Side-chain recognition between a nanobody and a DUF6894 protein

Target, a DUF6894 domain-containing protein from Sphingomonas (possibly one domain of it): MIQIVDRQEQLLYEPAMPIFHIHIINQHSDCPDPEGHDLIDLEVARRVAIAGVREFLAHEIVKKGMLDLRGRVNIEDDEGVILASFPFDDAINVVGRAAV

Starting nanobody, numbered sequentially along the chain: QVQLQESGGGLVQAGGSLRLSCAASGSTDAIKEMGWYRQAPGKLRELVAAISSGGSTEYADSVKGRFTISRDNAKNTVYLQMNSLKAEDTAVYYCNARLEYALLRFDYWGQGTQVTVSS

Predicted starting complex, target first:
Amino acid sequence: MIQIVDRQEQLLYEPAMPIFHIHIINQHSDCPDPEGHDLIDLEVARRVAIAGVREFLAHEIVKKGMLDLRGRVNIEDDEGVILASFPFDDAINVVGRAAV
Amino acid sequence: QVQLQESGGGLVQAGGSLRLSCAASGSTDAIKEMGWYRQAPGKLRELVAAISSGGSTEYADSVKGRFTISRDNAKNTVYLQMNSLKAEDTAVYYCNARLEYALLRFDYWGQGTQVTVSS
């Protein structure tokens, strides 16, 4: 009987994607992410978080002329374990001399 | 960045009505959706009603026909009209504003307002 092919085909199924909760903590308010994001892995979750912070900061510059870096991102799994944590500063590269 | 200010909570008798308001300020042009959630002691926070920037609404089954969410776009304010209140509606009600930057959701929350329904 031929049953070996069936096991190899089942190994090709993709597993369910992990869920990453990307919480934003800034000077004015926290933005918890209770729903989470279905993402392939932590590296992708970090890239999504960085892109989101960059667009948020850009929007605030356009609307208020202000770059407020007093914030951070926490990326957690479904159990609330912090897998990565980084400040808004890490999402951008500021070039030039600080005014004071 | 969005700030939310809630009002309208309080004590009301069963069968009564109450109207909650939530005014949004700040980067309101980026708001995709606003809504109301509630949390009773010992329970998880649950959706009550939401309204999108396009006007589409969503309601929890437990409040359909009794609660109505509406929005005044000029004032960036959402309202929750709560009719035929029951003891089970007792909870802290939170205003939520959902923004999206790239693929990242930014959820902002109000401080919460207590609604207590007495028999």

All structures and effects on binding described here are computed predictions, and none has been measured.

The first trial applies Ser27Asn + Leu104Glu + Asp107Ser to the starting nanobody, and predicted affinity is far lower. The variant has no reliable placement on the target. Originally, Ser27 in CDR1 hydrogen-bonds to target Glu60, while in CDR3 Leu104 rests against target Ile22, Ala49 and Gly52, and Asp107 makes little contact. Burying a carboxylate in the leucine's nonpolar site is a plausible cause, though the three mutations cannot be separated. The starting design remains the incumbent, the best so far.

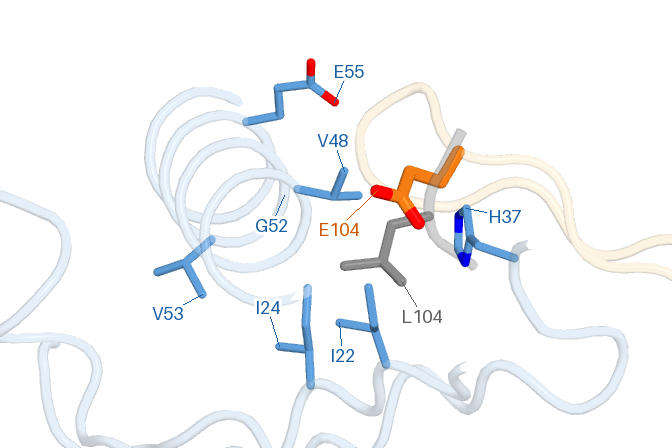
Leu104Glu near target Ile22, Val48 and Gly52, with the old side chain gray, the new one orange and target residues blue. Only one of the repeated predictions is pictured each time, with dashes for its possible hydrogen bonds; the text goes by what most predictions agree on, which may be fewer bonds.

The second trial, Tyr101Phe, leaves predicted affinity essentially unchanged. Either ring at this CDR3 position lies against Gly52, Glu55, Phe56 and His59 on the target's helical surface. Removing the hydroxyl removes a hydrogen bond to His59, which binder Ala30 now touches. The ring therefore seems to matter more than its hydroxyl. The mutation is not kept.

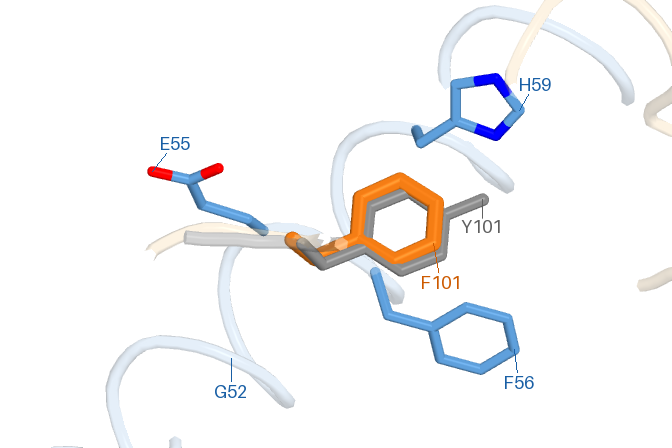
Tyr101Phe with target Gly52, Glu55, Phe56 and His59.

In the third trial, Ala102Leu + Arg105Leu + Phe106Tyr is predicted to destabilize the complex severely, leaving no trustworthy pose. In the incumbent, Ala102 sits against target Ala51 and Glu55, Arg105 forms salt bridges with target Asp33 and Glu35, and Phe106 fits among target Ile24, Cys31, Gly52 and Phe56. Crowding at 102, lost charge pairing and a hydroxyl in nonpolar surroundings could each contribute.

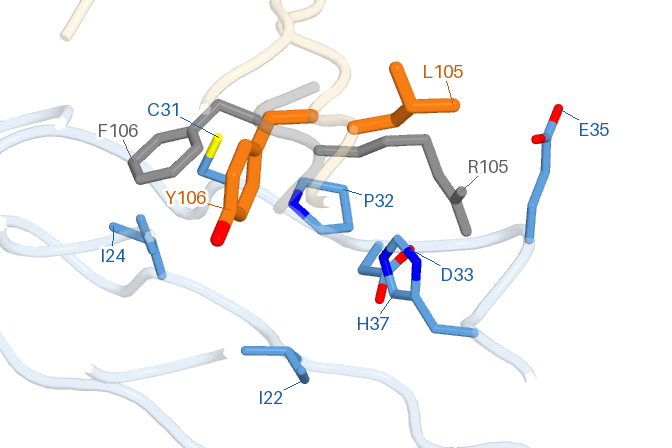
Phe106Tyr and Arg105Leu with target Ile24, Cys31, Asp33 and Glu35.

With Tyr101Arg + Asp107Met, the fourth trial, the modelled interface deteriorates sharply. No dependable arrangement emerges. Arginine might seem a good partner for target Glu55, but it replaces a broad ring that also covers Gly52, Phe56 and His59. Because binder Asp107 only grazes the target, losing that ring is the likelier explanation.

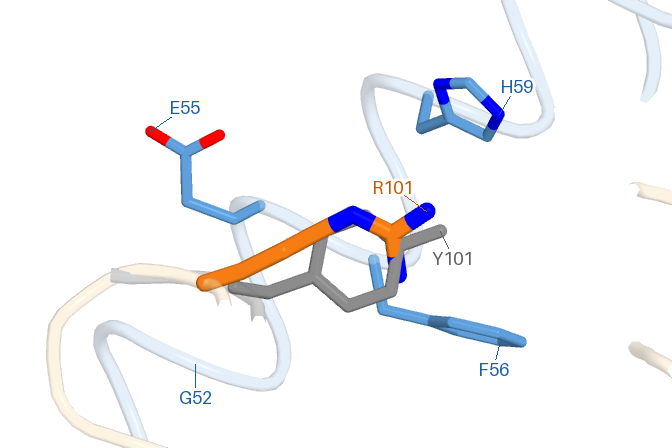
Tyr101Arg beside target Gly52, Glu55, Phe56 and His59.

The fifth trial combines Leu104Lys + Asp107Ser and gives much lower predicted affinity. The nanobody again has no well-defined position. Both charge signs have now replaced the leucine facing target Ile22, Ala49 and Gly52, with similar results. This suggests a site that cannot solvate a charge, although Asp107Ser accompanies both attempts.

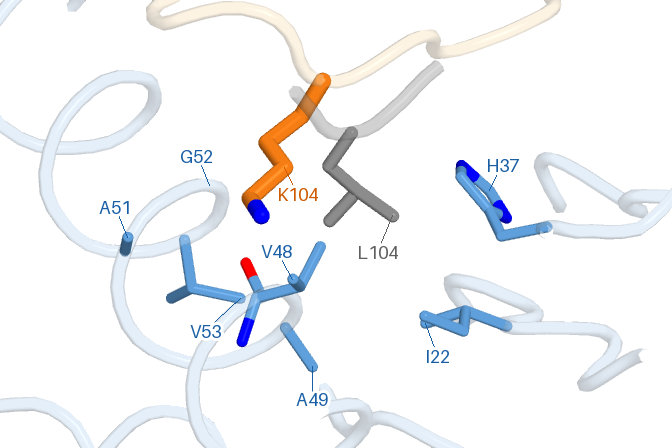
Leu104Lys, overlaid on the earlier design's pose, near target Ile22, Ala49 and Gly52.

Leu104Gly + Arg105Tyr, in the sixth trial, is predicted to destabilize the complex greatly, and its binding mode is unresolved. Glycine removes the side chain that covers target Ile22 and loosens the CDR3 backbone. Tyrosine cannot reproduce the arginine's salt bridges to target Asp33 and Glu35. Either change could be responsible.

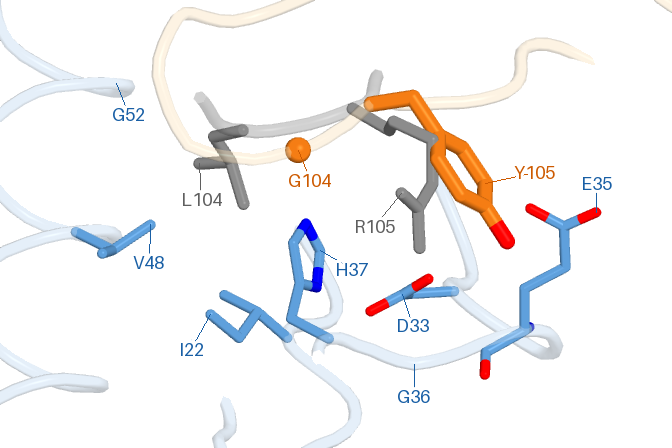
Arg105Tyr and Leu104Gly, overlaid on the earlier design's pose, with target Ile22, Asp33 and Glu35.

The seventh trial introduces Ala102Arg + Leu104Gly + Arg105Asn, and the modelled interface deteriorates badly. With no credible pose, only the former contacts offer clues. The leucine's nonpolar contact and the charge at 105 are again removed, while a long side chain replaces an alanine lying close against target Ala51 and Glu55. The starting design is still the incumbent.

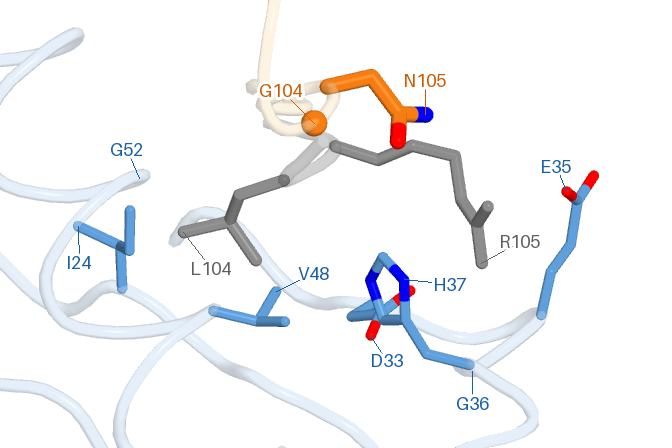
Leu104Gly and Arg105Asn near target Asp33, Glu35, Val48 and Gly52.

For the eighth trial, Glu33Arg + Tyr101Phe + Asp107Tyr, predicted affinity is higher. Binder Glu33 in CDR1 had no steady partner, whereas arginine forms a salt bridge with target Glu35. Tyr107 extends along Asp33, Pro34 and Glu35 of the target loop and hydrogen-bonds to Glu35, as does the binder's framework Tyr37. Binder Leu103 gains contact with target Val48. Arg105 trades its salt bridge to target Asp33 and its packing against His37 for a backbone hydrogen bond to His37.

Phe101 keeps the old ring contacts and was neutral alone, so the gain probably comes from the other two mutations, which remove negative charges near an acidic loop and supply partners for it. This variant becomes the incumbent.

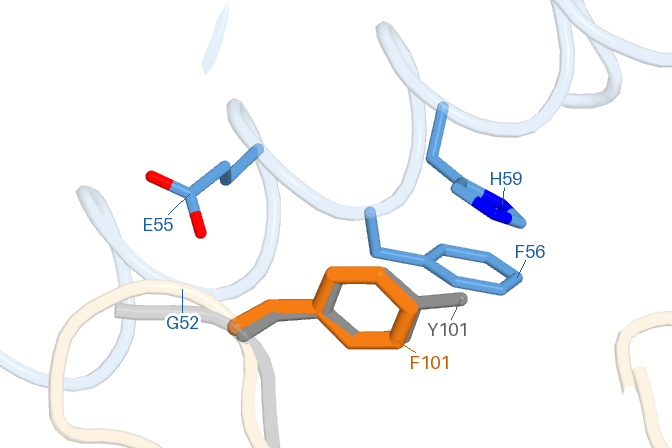
Tyr101Phe against target Gly52, Glu55, Phe56 and His59.

In the ninth trial, Arg98Asp + Arg105Met + Phe106Leu makes predicted affinity far lower. The complex cannot be modelled with confidence. Arg98 in CDR3 had paired with target Glu35, so aspartate may turn attraction into repulsion. Methionine cannot donate a side-chain hydrogen bond to the backbone of target Gly36, and leucine offers less surface than phenylalanine to target Ile24, Gly52 and Phe56. The individual costs are unknown.

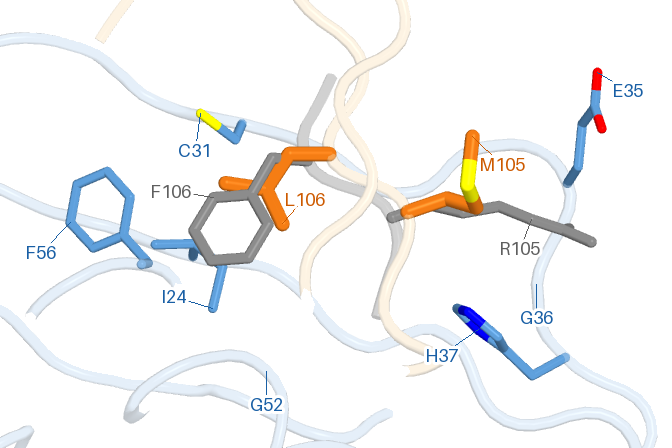
Phe106Leu and Arg105Met with target Ile24, Gly36, His37 and Phe56.

The tenth trial, Phe106Met, is predicted to stabilize the complex. Methionine retains target Ile24 and Phe56 and reaches Cys31 in place of Gly52, while binder Leu104 loses touch with target Ala49. The contacts show no obvious net gain, but a flexible nonpolar chain may fit between the target's strands and helix more comfortably than a rigid ring. Met106 joins the incumbent.

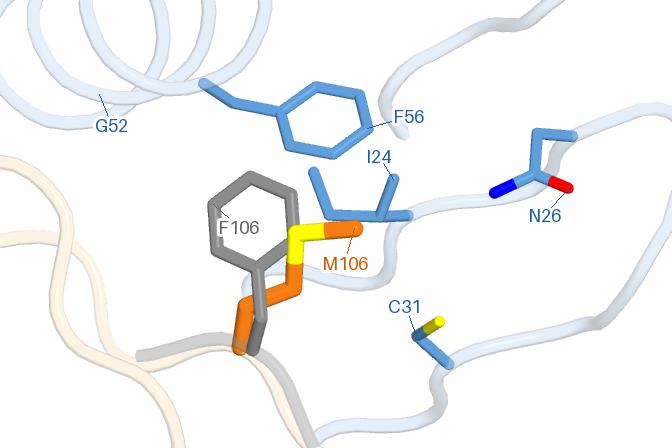
Phe106Met among target Ile24, Cys31, Gly52 and Phe56.

With Ala102Gly + Leu104Met in the eleventh trial, the modelled interface improves. Gly102 gives up the alanine's packing against target Ala51 and Glu55 but keeps the backbone hydrogen bond to Glu55. Met104 touches the same target residues as the leucine it replaces: Ile22, Ile24 and Gly52. These contacts do not explain the gain, though added flexibility may let CDR3 settle better. Both mutations are carried forward.

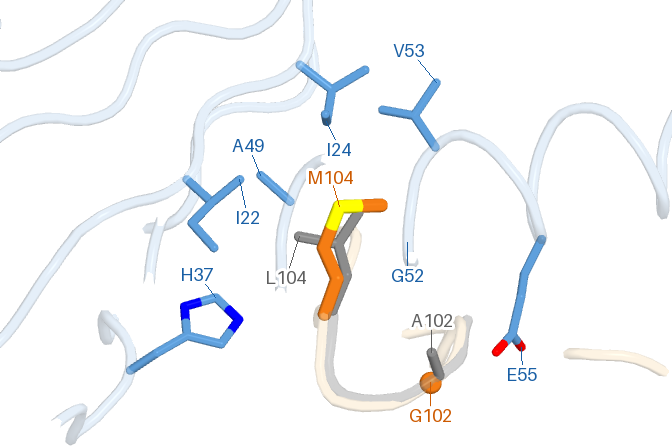
Leu104Met and Ala102Gly with target Ile22, Ile24, Gly52 and Glu55.

The twelfth trial tests Met104Leu + Tyr107Asn, and predicted affinity is much lower. Leucine holds target Ile22 and Gly52 but loses Ile24. Asparagine only brushes the target, without the tyrosine's packing along the loop or its hydrogen bond to Glu35. Binder Arg33 also loses its salt bridge to target Glu35, and binder Tyr37 its contact with Pro34, suggesting that Tyr107 supports its neighbors.

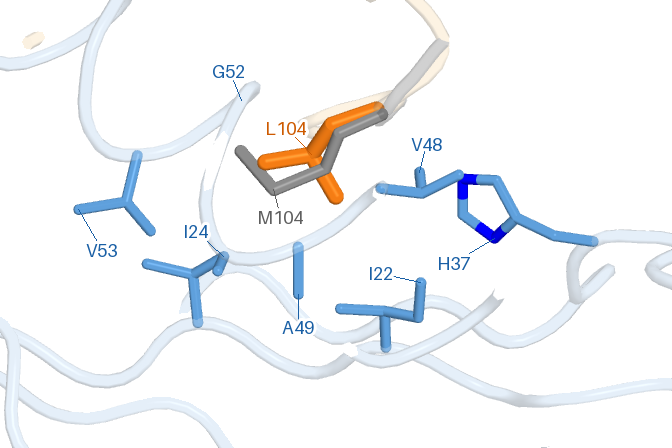
Met104Leu near target Ile22, Ile24 and Gly52.

Met106Ala, the thirteenth trial, is predicted to destabilize the complex strongly. Where methionine meets target Ile24, Cys31 and Phe56, alanine scarcely reaches Ile24. A new backbone hydrogen bond from binder Leu103 to target His37 does not compensate. This single mutation shows that the side chain at 106 matters, most likely because shortening it leaves a nonpolar cavity.

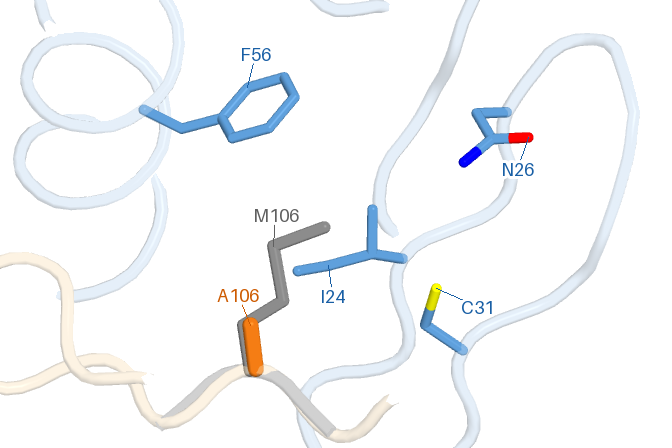
Met106Ala with target Ile24, Cys31 and Phe56.

The fourteenth trial, Arg105Asp + Tyr107His + Tyr108Ile, produces little change in predicted affinity. Asp105 loses the hydrogen bond to target Gly36 and brings a like charge near Glu35, yet keeps the backbone bond to His37. His107 still lies along target Asp33, Pro34 and Glu35, without the hydrogen bond, and Ile108 largely withdraws from target Cys31. Binder Gln1 and Asp29 gain hydrogen bonds to target Asn26 and His59, respectively, perhaps offsetting the losses. A ring at 107 may suffice, and Arg105 appears dispensable in this setting. The incumbent stays.

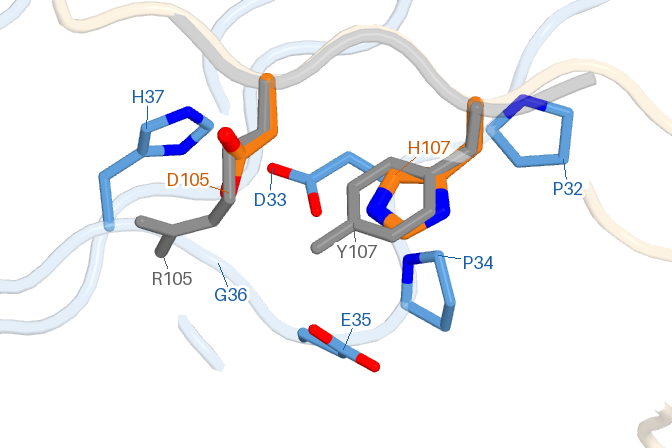
Tyr107His and Arg105Asp along target Asp33, Pro34, Glu35, Gly36 and His37.

Under Met104Leu + Met106Phe + Tyr107Asn, the fifteenth trial, the modelled interface deteriorates greatly. Leu104 touches target Ile22, Ala49, Gly52 and Val53, and Phe106 keeps the methionine's partners, so the nonpolar site remains occupied. However, Asn107 makes only glancing contact, and binder Arg33 and Tyr37 lose their hold on the target's Pro34–Glu35 segment. New CDR1 contacts with target His59, Glu60 and Lys63 do not make up the difference.

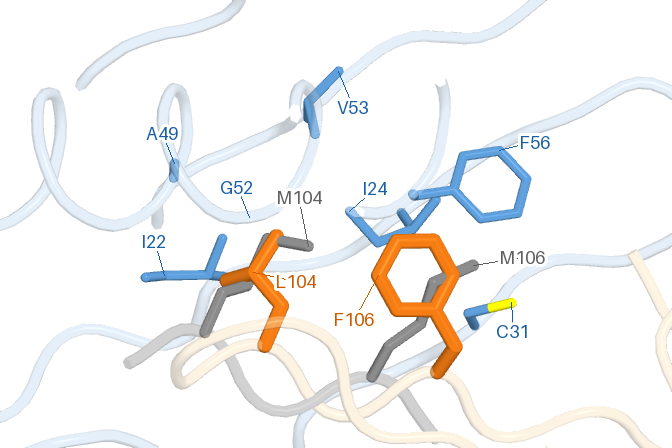
Met104Leu and Met106Phe with target Ile22, Ile24, Cys31 and Phe56.

In the sixteenth trial, Asp29Asn leaves predicted affinity about level. The CDR1 aspartate forms a salt bridge with target Lys63, which asparagine hardly contacts. The pair seems to contribute little, perhaps because water solvates the separated charges nearly as well. Asp29 is retained.

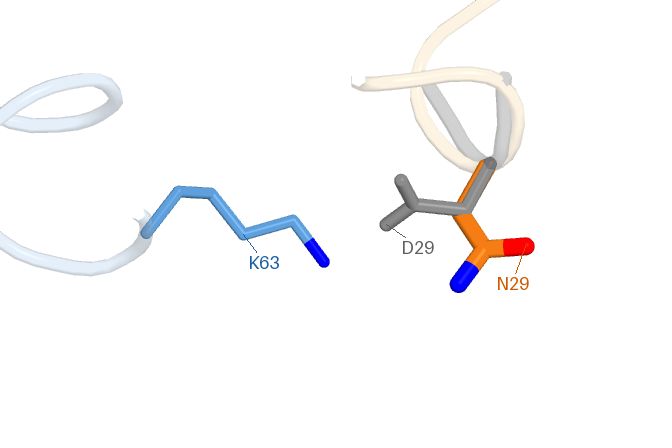
Asp29Asn beside target Lys63.

The seventeenth trial makes Gly102Ala + Met104Leu + Tyr107Asp, which is predicted to destabilize the complex substantially. Ala102 regains target Ala51 and Leu104 preserves the methionine's contacts, but together they undo an earlier gain. Asp107 puts negative charge beside target Asp33. Although binder Arg105 recovers a salt bridge to that aspartate, binder Arg33 and Tyr37 again lose contacts with Glu35 and Pro34, respectively. Repulsion and the missing ring probably add to the cost.

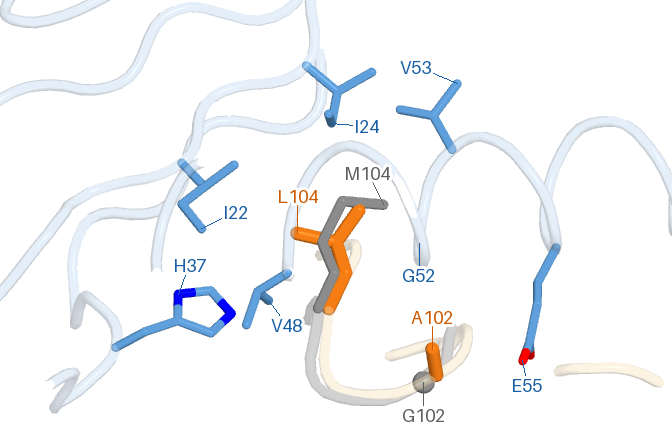
Met104Leu and Gly102Ala near target Ile22, Ile24, Gly52 and Glu55.

For Met106Phe + Tyr107Asn, the eighteenth trial, predicted affinity is far lower. Phe106 exchanges target Cys31 for Gly52, reversing a favorable mutation, and Asn107 only skims the loop. The bridge from binder Arg33 to target Glu35 disappears, as does the contact of binder Tyr37 with Pro34. These losses recur whenever asparagine or aspartate replaces Tyr107, which implicates the ring, though that position is never changed alone.

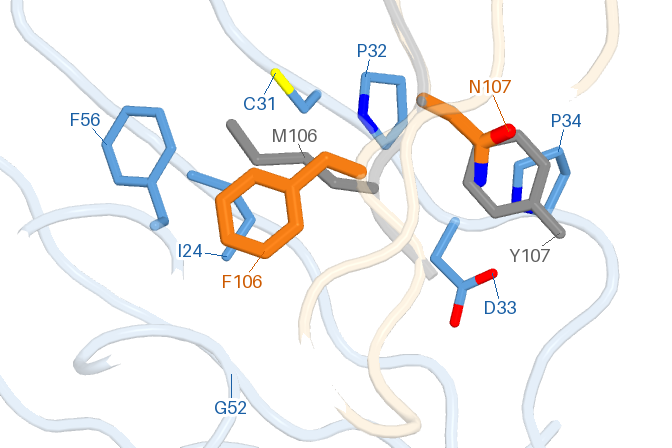
Met106Phe and Tyr107Asn with target Ile24, Cys31, Pro34 and Phe56.

The nineteenth trial, Phe101Tyr, leaves the modelled interface about as good as before. The ring covers the same target residues, Gly52, Glu55, Phe56 and His59, and the hydroxyl makes no hydrogen bond to them. Binder Gln1 gains one to target Asn26, without evident benefit. Phe101 stays.

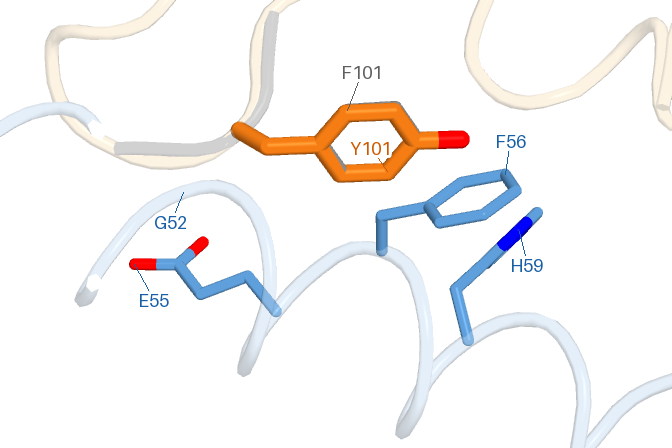
Phe101Tyr with target Gly52, Glu55, Phe56 and His59.

The best design overall is thus the incumbent from the eleventh trial, carrying Glu33Arg + Tyr101Phe + Ala102Gly + Leu104Met + Phe106Met + Asp107Tyr. Its interface is modelled with confidence, and its predicted affinity is far higher than that of the starting nanobody.

Final sequence: QVQLQESGGGLVQAGGSLRLSCAASGSTDAIKRMGWYRQAPGKLRELVAAISSGGSTEYADSVKGRFTISRDNAKNTVYLQMNSLKAEDTAVYYCNARLEFGLMRMYYWGQGTQVTVSS

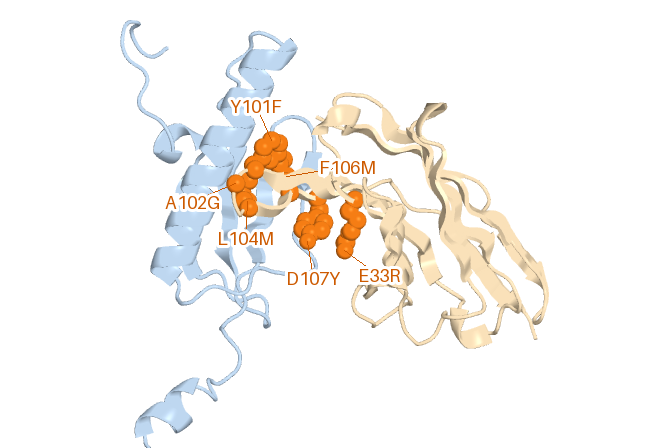
The final complex, with the target pale blue, the binder pale orange and side chains that differ from the start shown as orange spheres.

The predictions favor a binder that fills the nonpolar surface around target Ile22, Ile24, Cys31, Gly52 and Phe56 with long, flexible side chains, here methionines at 104 and 106. Against the target helix they favor an aromatic ring at 101, either phenylalanine or tyrosine, and a small residue at 102 whose backbone bonds to Glu55. For the acidic loop they favor a ring at 107 along target Asp33, Pro34 and Glu35, with binder Arg33, Arg98 and Tyr37 converging on Glu35. The charges at binder positions 29 and 105 appear more negotiable.

Truncation at 106 is clearly disfavored. On the evidence of combined mutations, it also seems best to avoid charge or glycine at 104, bulk at 102, arginine at 101, aspartate at 98, and asparagine or aspartate at 107.